# Side-chain replacements in a minibinder against a Bradyrhizobium DUF3883 protein

The target is a DUF3883 domain-containing protein from Bradyrhizobium, possibly just one domain of it.

Target sequence: MDGDGYGYDVRSFEPDGQERLLEIKTTCGHERTPFWLTKREVDVAEARSDKYRVRRVFHFRNHAQMFEIAPPLEDALFMTPTTYSAVPR

Starting binder: SIFSVSFSFEGYKYIVEQDSPGVLIEKLVSALLALKVEIKNKPKEERIKLNAKLKELLIKIVKKLEKIPEVSDKQIKEFKIIANVAINKVYKNQ

Every structure and binding effect here is a computed guess, presumably a reasonable one, and none was measured.

## The first helix and the target's hydrophobic face

Trial 1 made D19V and L33N in the starting binder, which served as the initial parent. Binder D19, in a loop, only grazed target D2 and G3, while L33, in the first helix, lay against target T26, V57 and F60. Predicted binding was essentially unchanged, so the parent stayed. V19 had no lasting contact and N33 kept only F60, suggesting that the leucine's wider hydrophobic contact contributed little.

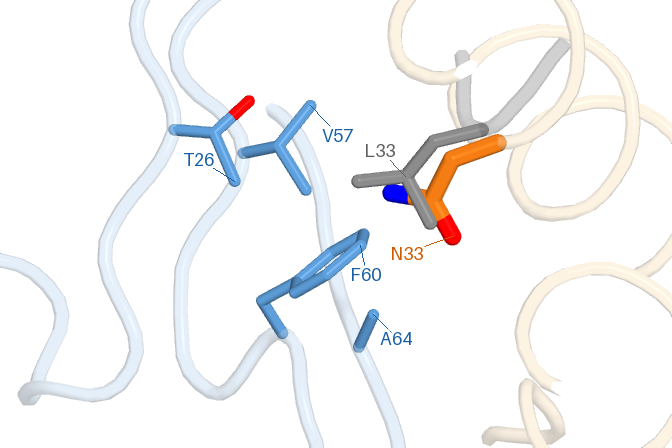
Binder L33N near target T26, V57, F60 and A64, with the old side chain gray, the new one orange and target residues blue. Dashes in these pictures mark polar contacts in a single prediction; the text counts only contacts that most of the models share.

Trial 2 paired A31M with L33F. Binder A31, on the same helix as L33, just reached target V10 and I24. The modelled interface was about as good as before, and neither replacement was kept. M31 settled against V10 and I24, and F33 met target F60 and A64 in place of T26 and V57. There was apparently room for larger nonpolar groups, but no net reward.

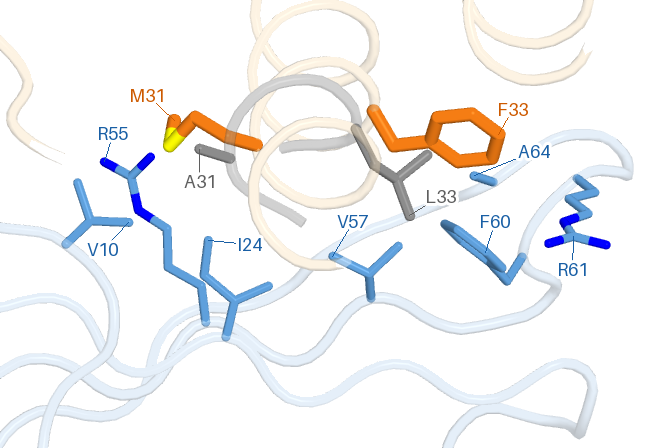
Binder L33F and A31M among target V10, I24, V57, F60 and A64.

## The second strand and the end of the first helix

Trial 3 combined G11L, K13T and A34M. Binder loop residue G11 skimmed target F13, E14 and P15. K13, in the second strand, lay on target F13 and hydrogen-bonded to it backbone to backbone, while helix residue A34 brushed target I24 and M66. The variant was predicted to bind much more weakly and was dropped. It had no reliable placement to inspect. Losing glycine's flexibility, shortening the side chain over F13 or crowding the helix could each have been responsible.

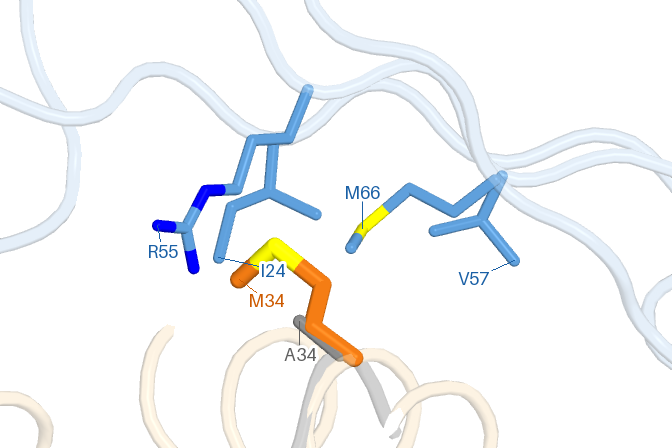
Binder A34M, overlaid on the parent's pose, near target I24, R55, V57 and M66.

Trial 4 introduced Y12H and K92Y. Binder Y12 rested on target E14 and P15, and K92, in the third helix, made glancing contact with target R61. The pair was computed to be roughly neutral and was not retained. H12 preserved both contacts, so a smaller ring seemed sufficient, while Y92 found no steady partner.

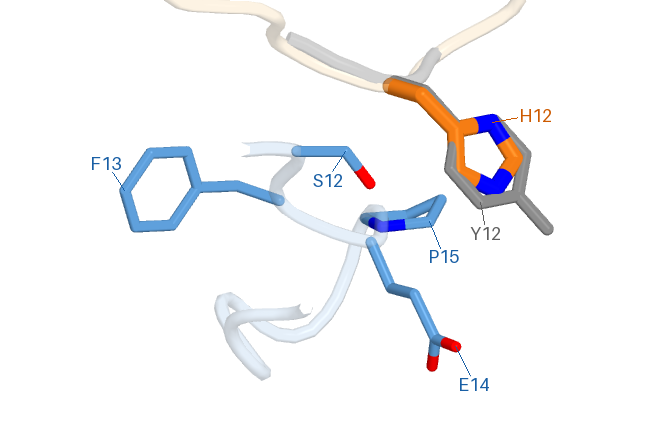
Binder Y12H beside target S12, F13, E14 and P15.

Trial 5 tested I2L, K27R and V37Y. Binder I2 hardly reached target Y6, K27 in the first helix formed a salt bridge with target D9, and V37, in the following loop, nestled against target A64, Q65 and M66. Predicted binding was weaker, and the parent stood. The variant's position was too uncertain to assign contacts. Arginine preserves the positive charge, so the bulky tyrosine is a plausible suspect, though it was not tested alone.

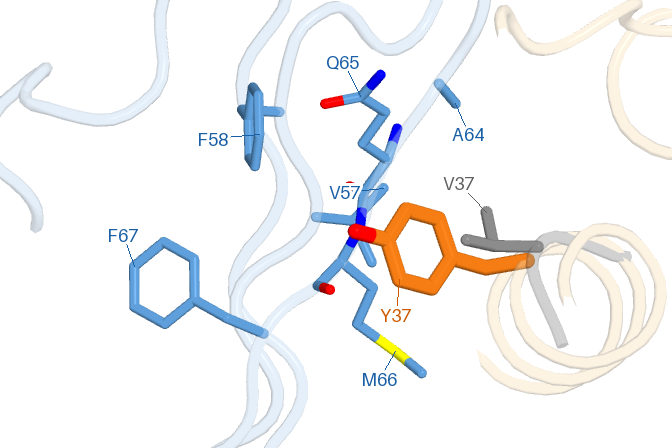
Binder V37Y, overlaid on the parent's pose, near target V57, A64, Q65 and M66.

Trial 6 made Y14Q and A34F. Binder strand residue Y14 covered target V10 and S12, and A34 sat at the fringe of target I24 and M66. The combination was computed to be strongly unfavorable and was discarded. No dependable binding mode emerged. Glutamine may have removed useful aromatic cover from V10, or phenylalanine may have needed more room than the helix had.

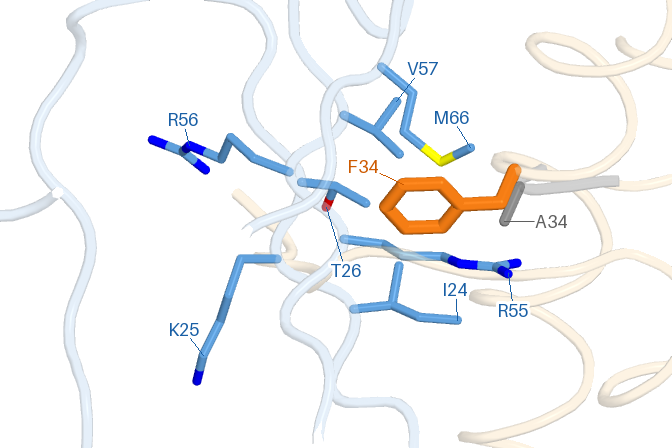
Binder A34F, overlaid on the parent's pose, near target I24, R55, V57 and M66.

Trial 7 tried K13R and I15V. Both binder positions touched the ring of target F13, and their backbones paired with target F13 and R11, respectively. Predicted binding stayed about level, leaving the parent in place. R13 behaved like the lysine, while the shorter V15 lost the ring but kept its hydrogen bond. The backbone pairing, which joins the two proteins' strands edge to edge, probably mattered more than that lost contact.

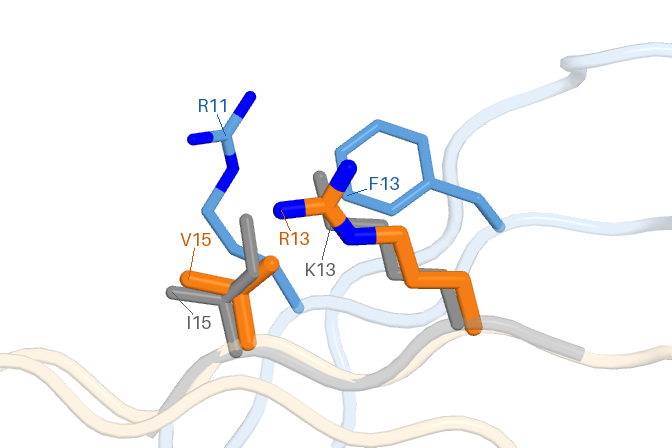
Binder K13R and I15V alongside target R11 and F13.

Trial 8 brought together G11E and V37L. Binder G11 lay lightly against target F13 to P15, and V37 against target A64 to M66. These replacements were predicted to weaken binding and were set aside. The variant could not be placed with confidence. A glutamate near target E14 could be repelled, although both positions had also fared poorly in earlier combinations and may simply resist larger side chains.

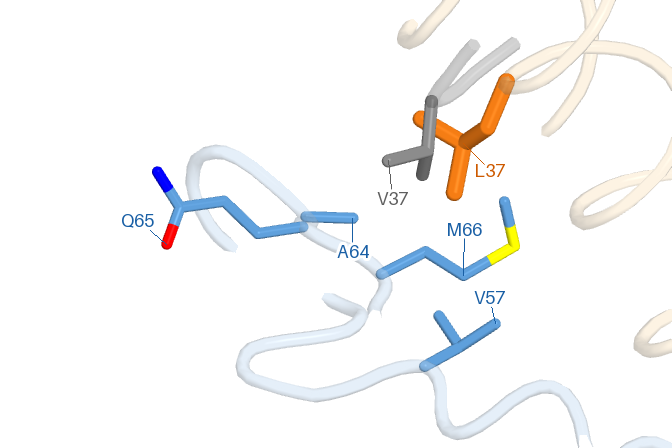
Binder V37L next to target V57, A64, Q65 and M66.

## Around target F13, R55 and D9

Trial 9 combined K13Y, E17Q and E38D. Binder K13 lay on target F13, strand residue E17 grazed target Y6, and loop residue E38 touched target M66 and formed a salt bridge with target R55. The variant was predicted to bind more tightly and became the parent.

Y13 kept the backbone bond and side-chain contact with F13, Q17 still only grazed Y6, and D38 lost its partners. The binder also shifted: its I15 reached target R11, its A34 backbone bonded to target R55, and its K36 paired with target E68, while its V37 left target A64 and Q65. Ring-on-ring contact at F13 is an attractive explanation, but the new seating could matter as much.

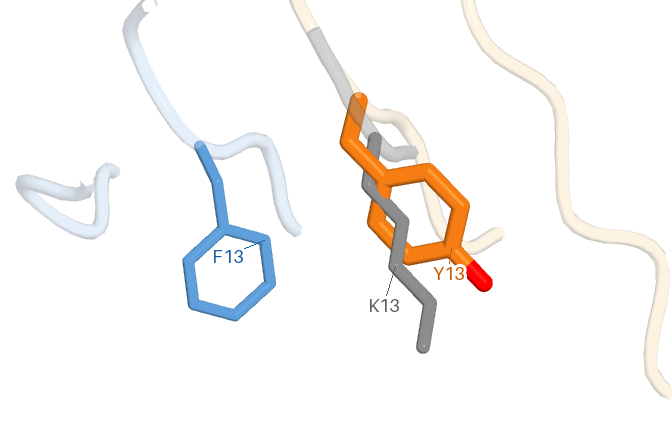
Binder K13Y against target F13.

Trial 10 made Y12L and Y13E, replacing the binder rings that rested on target E14 and P15 and on target F13, respectively. The modelled interface deteriorated sharply, and both tyrosines stayed. No trustworthy complex was obtained. Glutamate is a poor partner for a phenyl ring and adds negative charge near E14, so it may have been the costlier change.

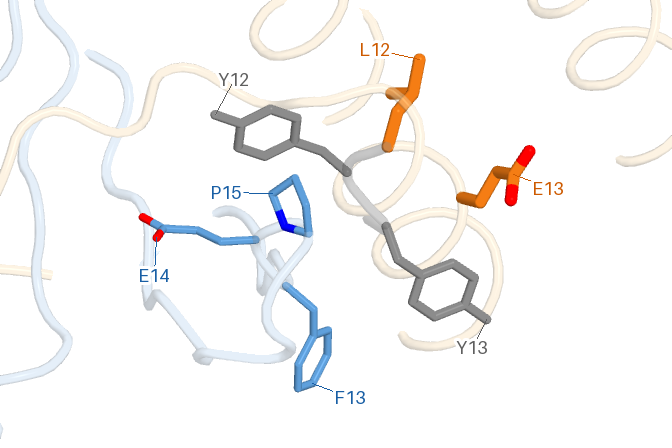
Binder Y12L and Y13E, overlaid on the parent's pose, near target F13, E14 and P15.

Trial 11 paired K27Q with K89N. Binder K27 held the salt bridge to target D9, while K89, in the third helix, brushed target F60, R61 and A64. Predicted binding was far weaker, so both lysines remained. The variant had no well-defined position. Glutamine cannot form a salt bridge, which suggests a cause, but asparagine is also short and tends to destabilize helices.

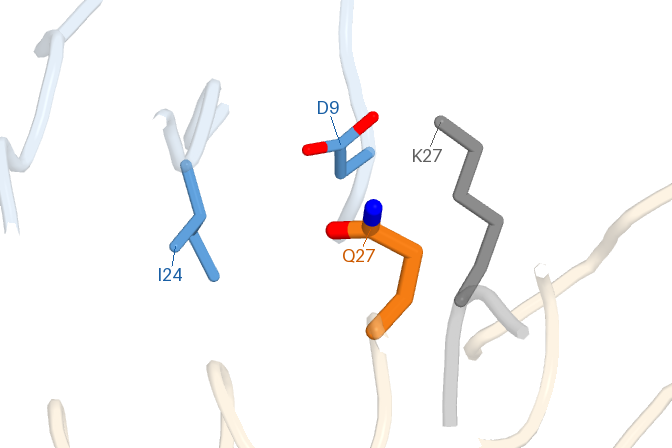
Binder K27Q near target D9 and I24.

## The third helix and the central contacts

Trial 12 introduced K89R and V90Y. Binder K89 only skirted the target loop carrying F60 and R61, and V90 touched target A64. The modelled interface improved, and this variant took over as parent.

R89 lay against F60 and R61, despite sharing the latter's charge. Y90 extended across target V57, A64 and M66, and the backbone of binder L33 gained a hydrogen bond to target R55. The larger side chains probably covered nonpolar surface that the old ones had missed, though their contributions cannot be separated.

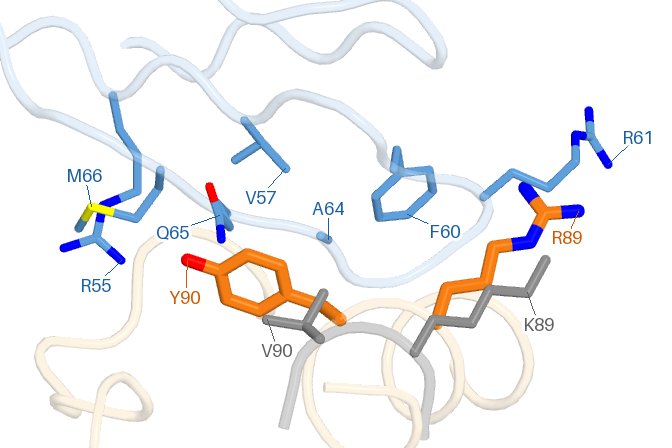
Binder V90Y and K89R among target V57, F60, R61, A64 and M66.

Trial 13 tested I15Y and Y90W. Binder I15 paired with the backbone of target R11 and touched target F13, while Y90 spanned target V57, A64 and M66. The variant was predicted to bind far more weakly and was rejected. Y15 kept its backbone bond but lost F13, and W90 retained only M66. Binder D19, L35 and K36 also lost polar links to target Y6, R55 and E68, respectively. The bigger rings may have fitted badly enough to disturb distant contacts.

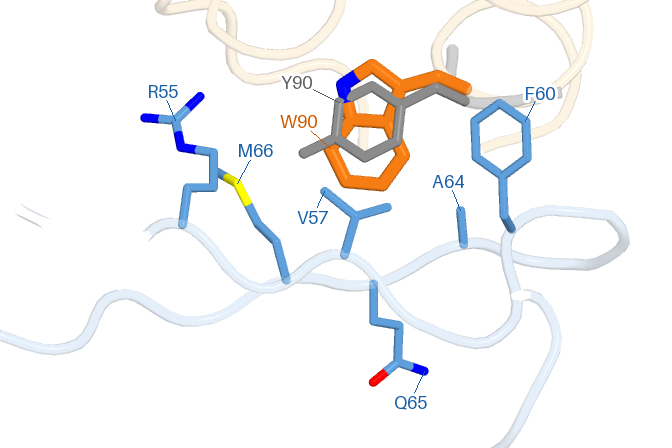
Binder Y90W near target V57, F60, A64 and M66.

Trial 14 made D19E and A34K. In this parent, binder D19 hydrogen-bonded to target Y6, and A34 sat against target I24. The replacements were predicted to weaken binding greatly, and neither was carried forward.

The binder moved, putting E19 against target M1 and K34 against target R55 and M66. Its first helix gained contacts with target I24, T26 and F60, but binder I15, S30 and A31 lost target F13, D9 and V10. As with methionine and phenylalanine, a long side chain at position 34 may have prevented close seating.

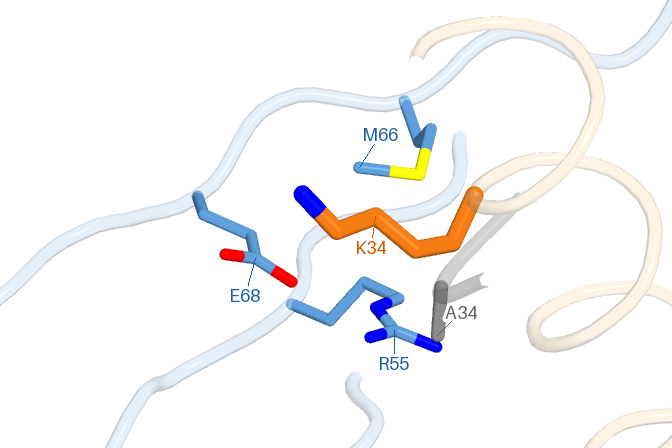
Binder A34K near target R55, M66 and E68, with the old binder overlaid on the new pose.

Trial 15 combined Y13M, at the binder's contact with target F13, and A34G, at its contact with target I24. The pair was computed to be highly unfavorable, and the parent was kept. No convincing arrangement was found. Methionine gives up the ring, while glycine removes the methyl group and loosens a helix. If position 34 contributed, shrinking it was no more helpful than enlarging it.

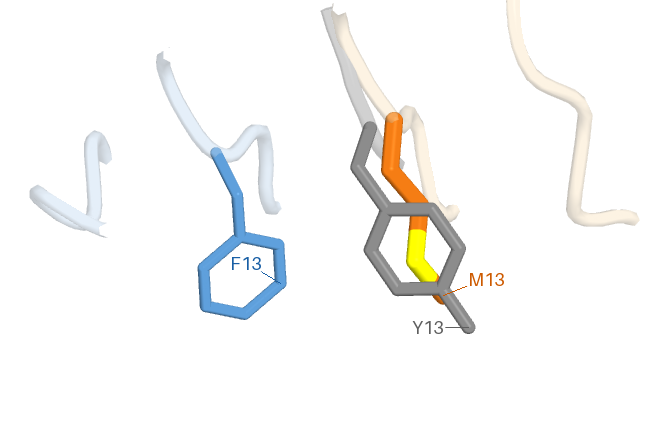
Binder Y13M beside target F13.

## The charged rim of the interface

Trial 16 tried Y12E, S30E and A86I. Binder Y12 rested on target E14 and P15, S30 in the first helix touched target D9 and I24, and A86 in the third helix grazed target F60. The modelled interface deteriorated, and all three were dropped.

In a shifted pose, E12 hydrogen-bonded to target S12 and formed a salt bridge with target R55, while I86 had no stable contact. E30 sat close to the equally negative D9, and binder I15, D19 and A31 lost target F13, Y6 and V10. Crowding or repulsion at position 30 may have outweighed the new bonds.

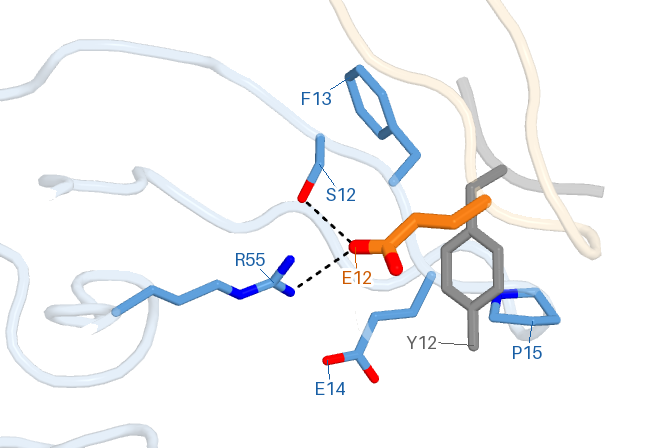
Binder Y12E among target S12, F13, E14, P15 and R55.

Trial 17 paired L33Y with K36R. Binder L33 touched target F60 and bonded through its backbone to target R55. Loop residue K36 formed a salt bridge with target E68 but also lay near the positive R55. Predicted binding was much weaker, so the parent remained. With no credible pose, the cause was unclear. Phenylalanine had been tolerated at position 33, but that was before the binder shifted and acquired Y90.

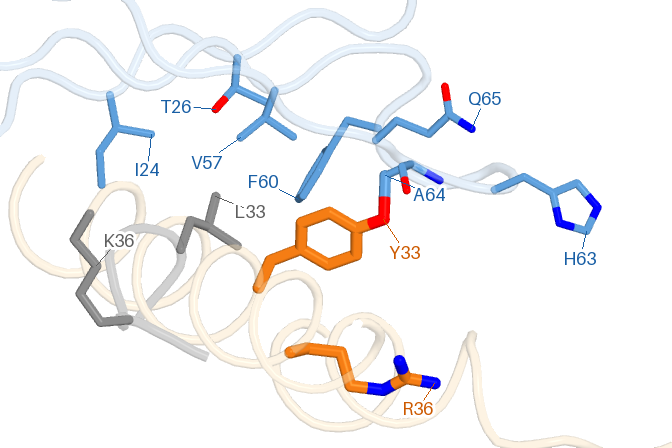
Binder L33Y and K36R, with target I24, T26, V57, F60 and A64.

Trial 18 made Y12N and D73K. Binder Y12 still lay on target E14 and P15, whereas D73, in the third helix, had no regular contact with the target. The pair was predicted to strengthen binding, giving a new parent.

N12 only skimmed target F13 to P15, and K73 stayed clear of the target. Binder K36, however, left E68 and the repulsive R55 for a salt bridge with E14. A small, neutral residue at position 12 may have opened that route, although K73 could also have helped by making the binder less negative.

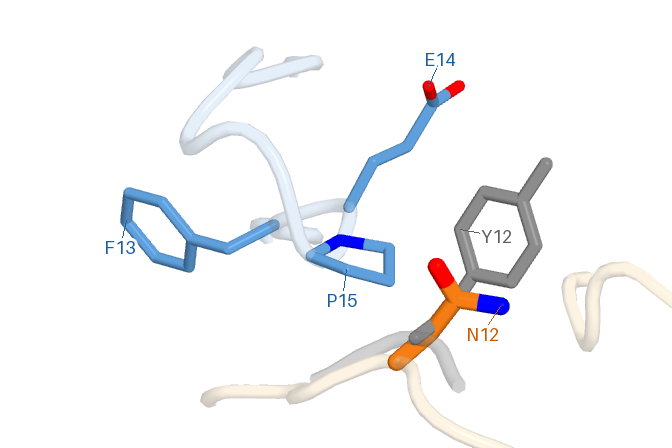
Binder Y12N next to target F13, E14 and P15.

Trial 19 combined S30K, V37L and N93H. Binder S30 touched target D9 and I24, V37 by now had no persistent partner, and N93, near the C-terminus, brushed target H63. The variant was predicted to bind more weakly and was not kept.

K30 formed a salt bridge with D9 and a hydrogen bond to the I24 backbone, L37 reached target V57, A64 and M66, and H93 met H63. Yet binder A31 lost target V10, and binder L33 lost target I24 and its backbone bond to R55. Since both charges at position 30 accompanied the loss of V10, size may have mattered more than charge.

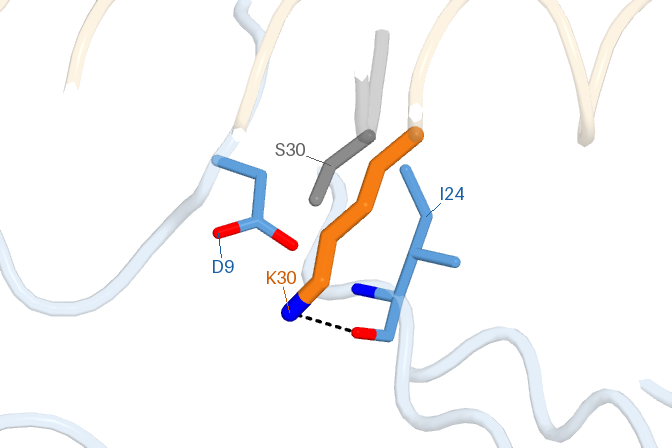
Binder S30K beside target D9 and I24.

## The resulting interface

The best design came from trial 18 and carried Y12N, K13Y, E17Q, E38D, D73K, K89R and V90Y. It had a confidently modelled interface and was predicted to bind much more tightly than the starting binder.

Final binder: SIFSVSFSFEGNYYIVQQDSPGVLIEKLVSALLALKVDIKNKPKEERIKLNAKLKELLIKIVKKLEKIPEVSKKQIKEFKIIANVAINRYYKNQ

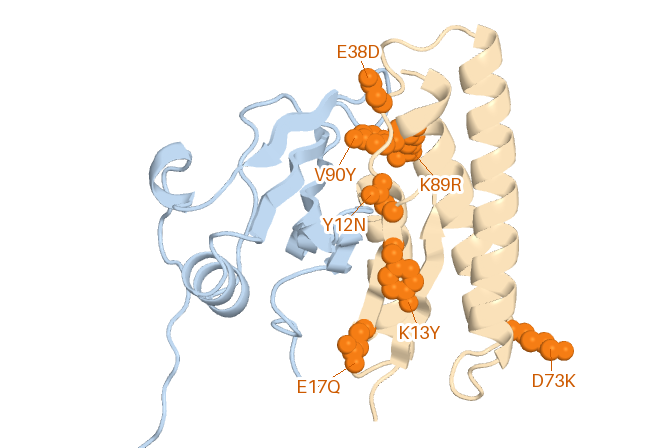
The whole final complex, with the target pale blue, the binder pale orange and side chains that differ from the start as orange spheres.

Because replacements always came in groups, the preferences at individual positions are inferences. The predictions favor a binder strand paired with the backbone of target R11 and F13, with tyrosine at binder position 13, Y14 over target V10 and S12, and a branched aliphatic residue at 15. Next to that strand, they favor a small, neutral residue at 12, with binder K36 reaching target E14.

Along the first helix, they favor lysine at 27 for target D9, serine at 30 and alanine at 34. This apparently lets the helix sit close to target V10 and I24 while the backbone of binder residues 33 to 35 bonds to target R55. From the third helix, they favor arginine at 89 against target F60 and R61, and tyrosine at 90 over target V57 and M66.

The changes to avoid, on these predictions, are long side chains at binder 30, departures from alanine at 34, larger residues at 11 or 37, loss of the charge at 27, and oversized rings at 15 or 90. Extra contacts and salt bridges were a poor trade when they came with the loss of existing close packing and backbone hydrogen bonds.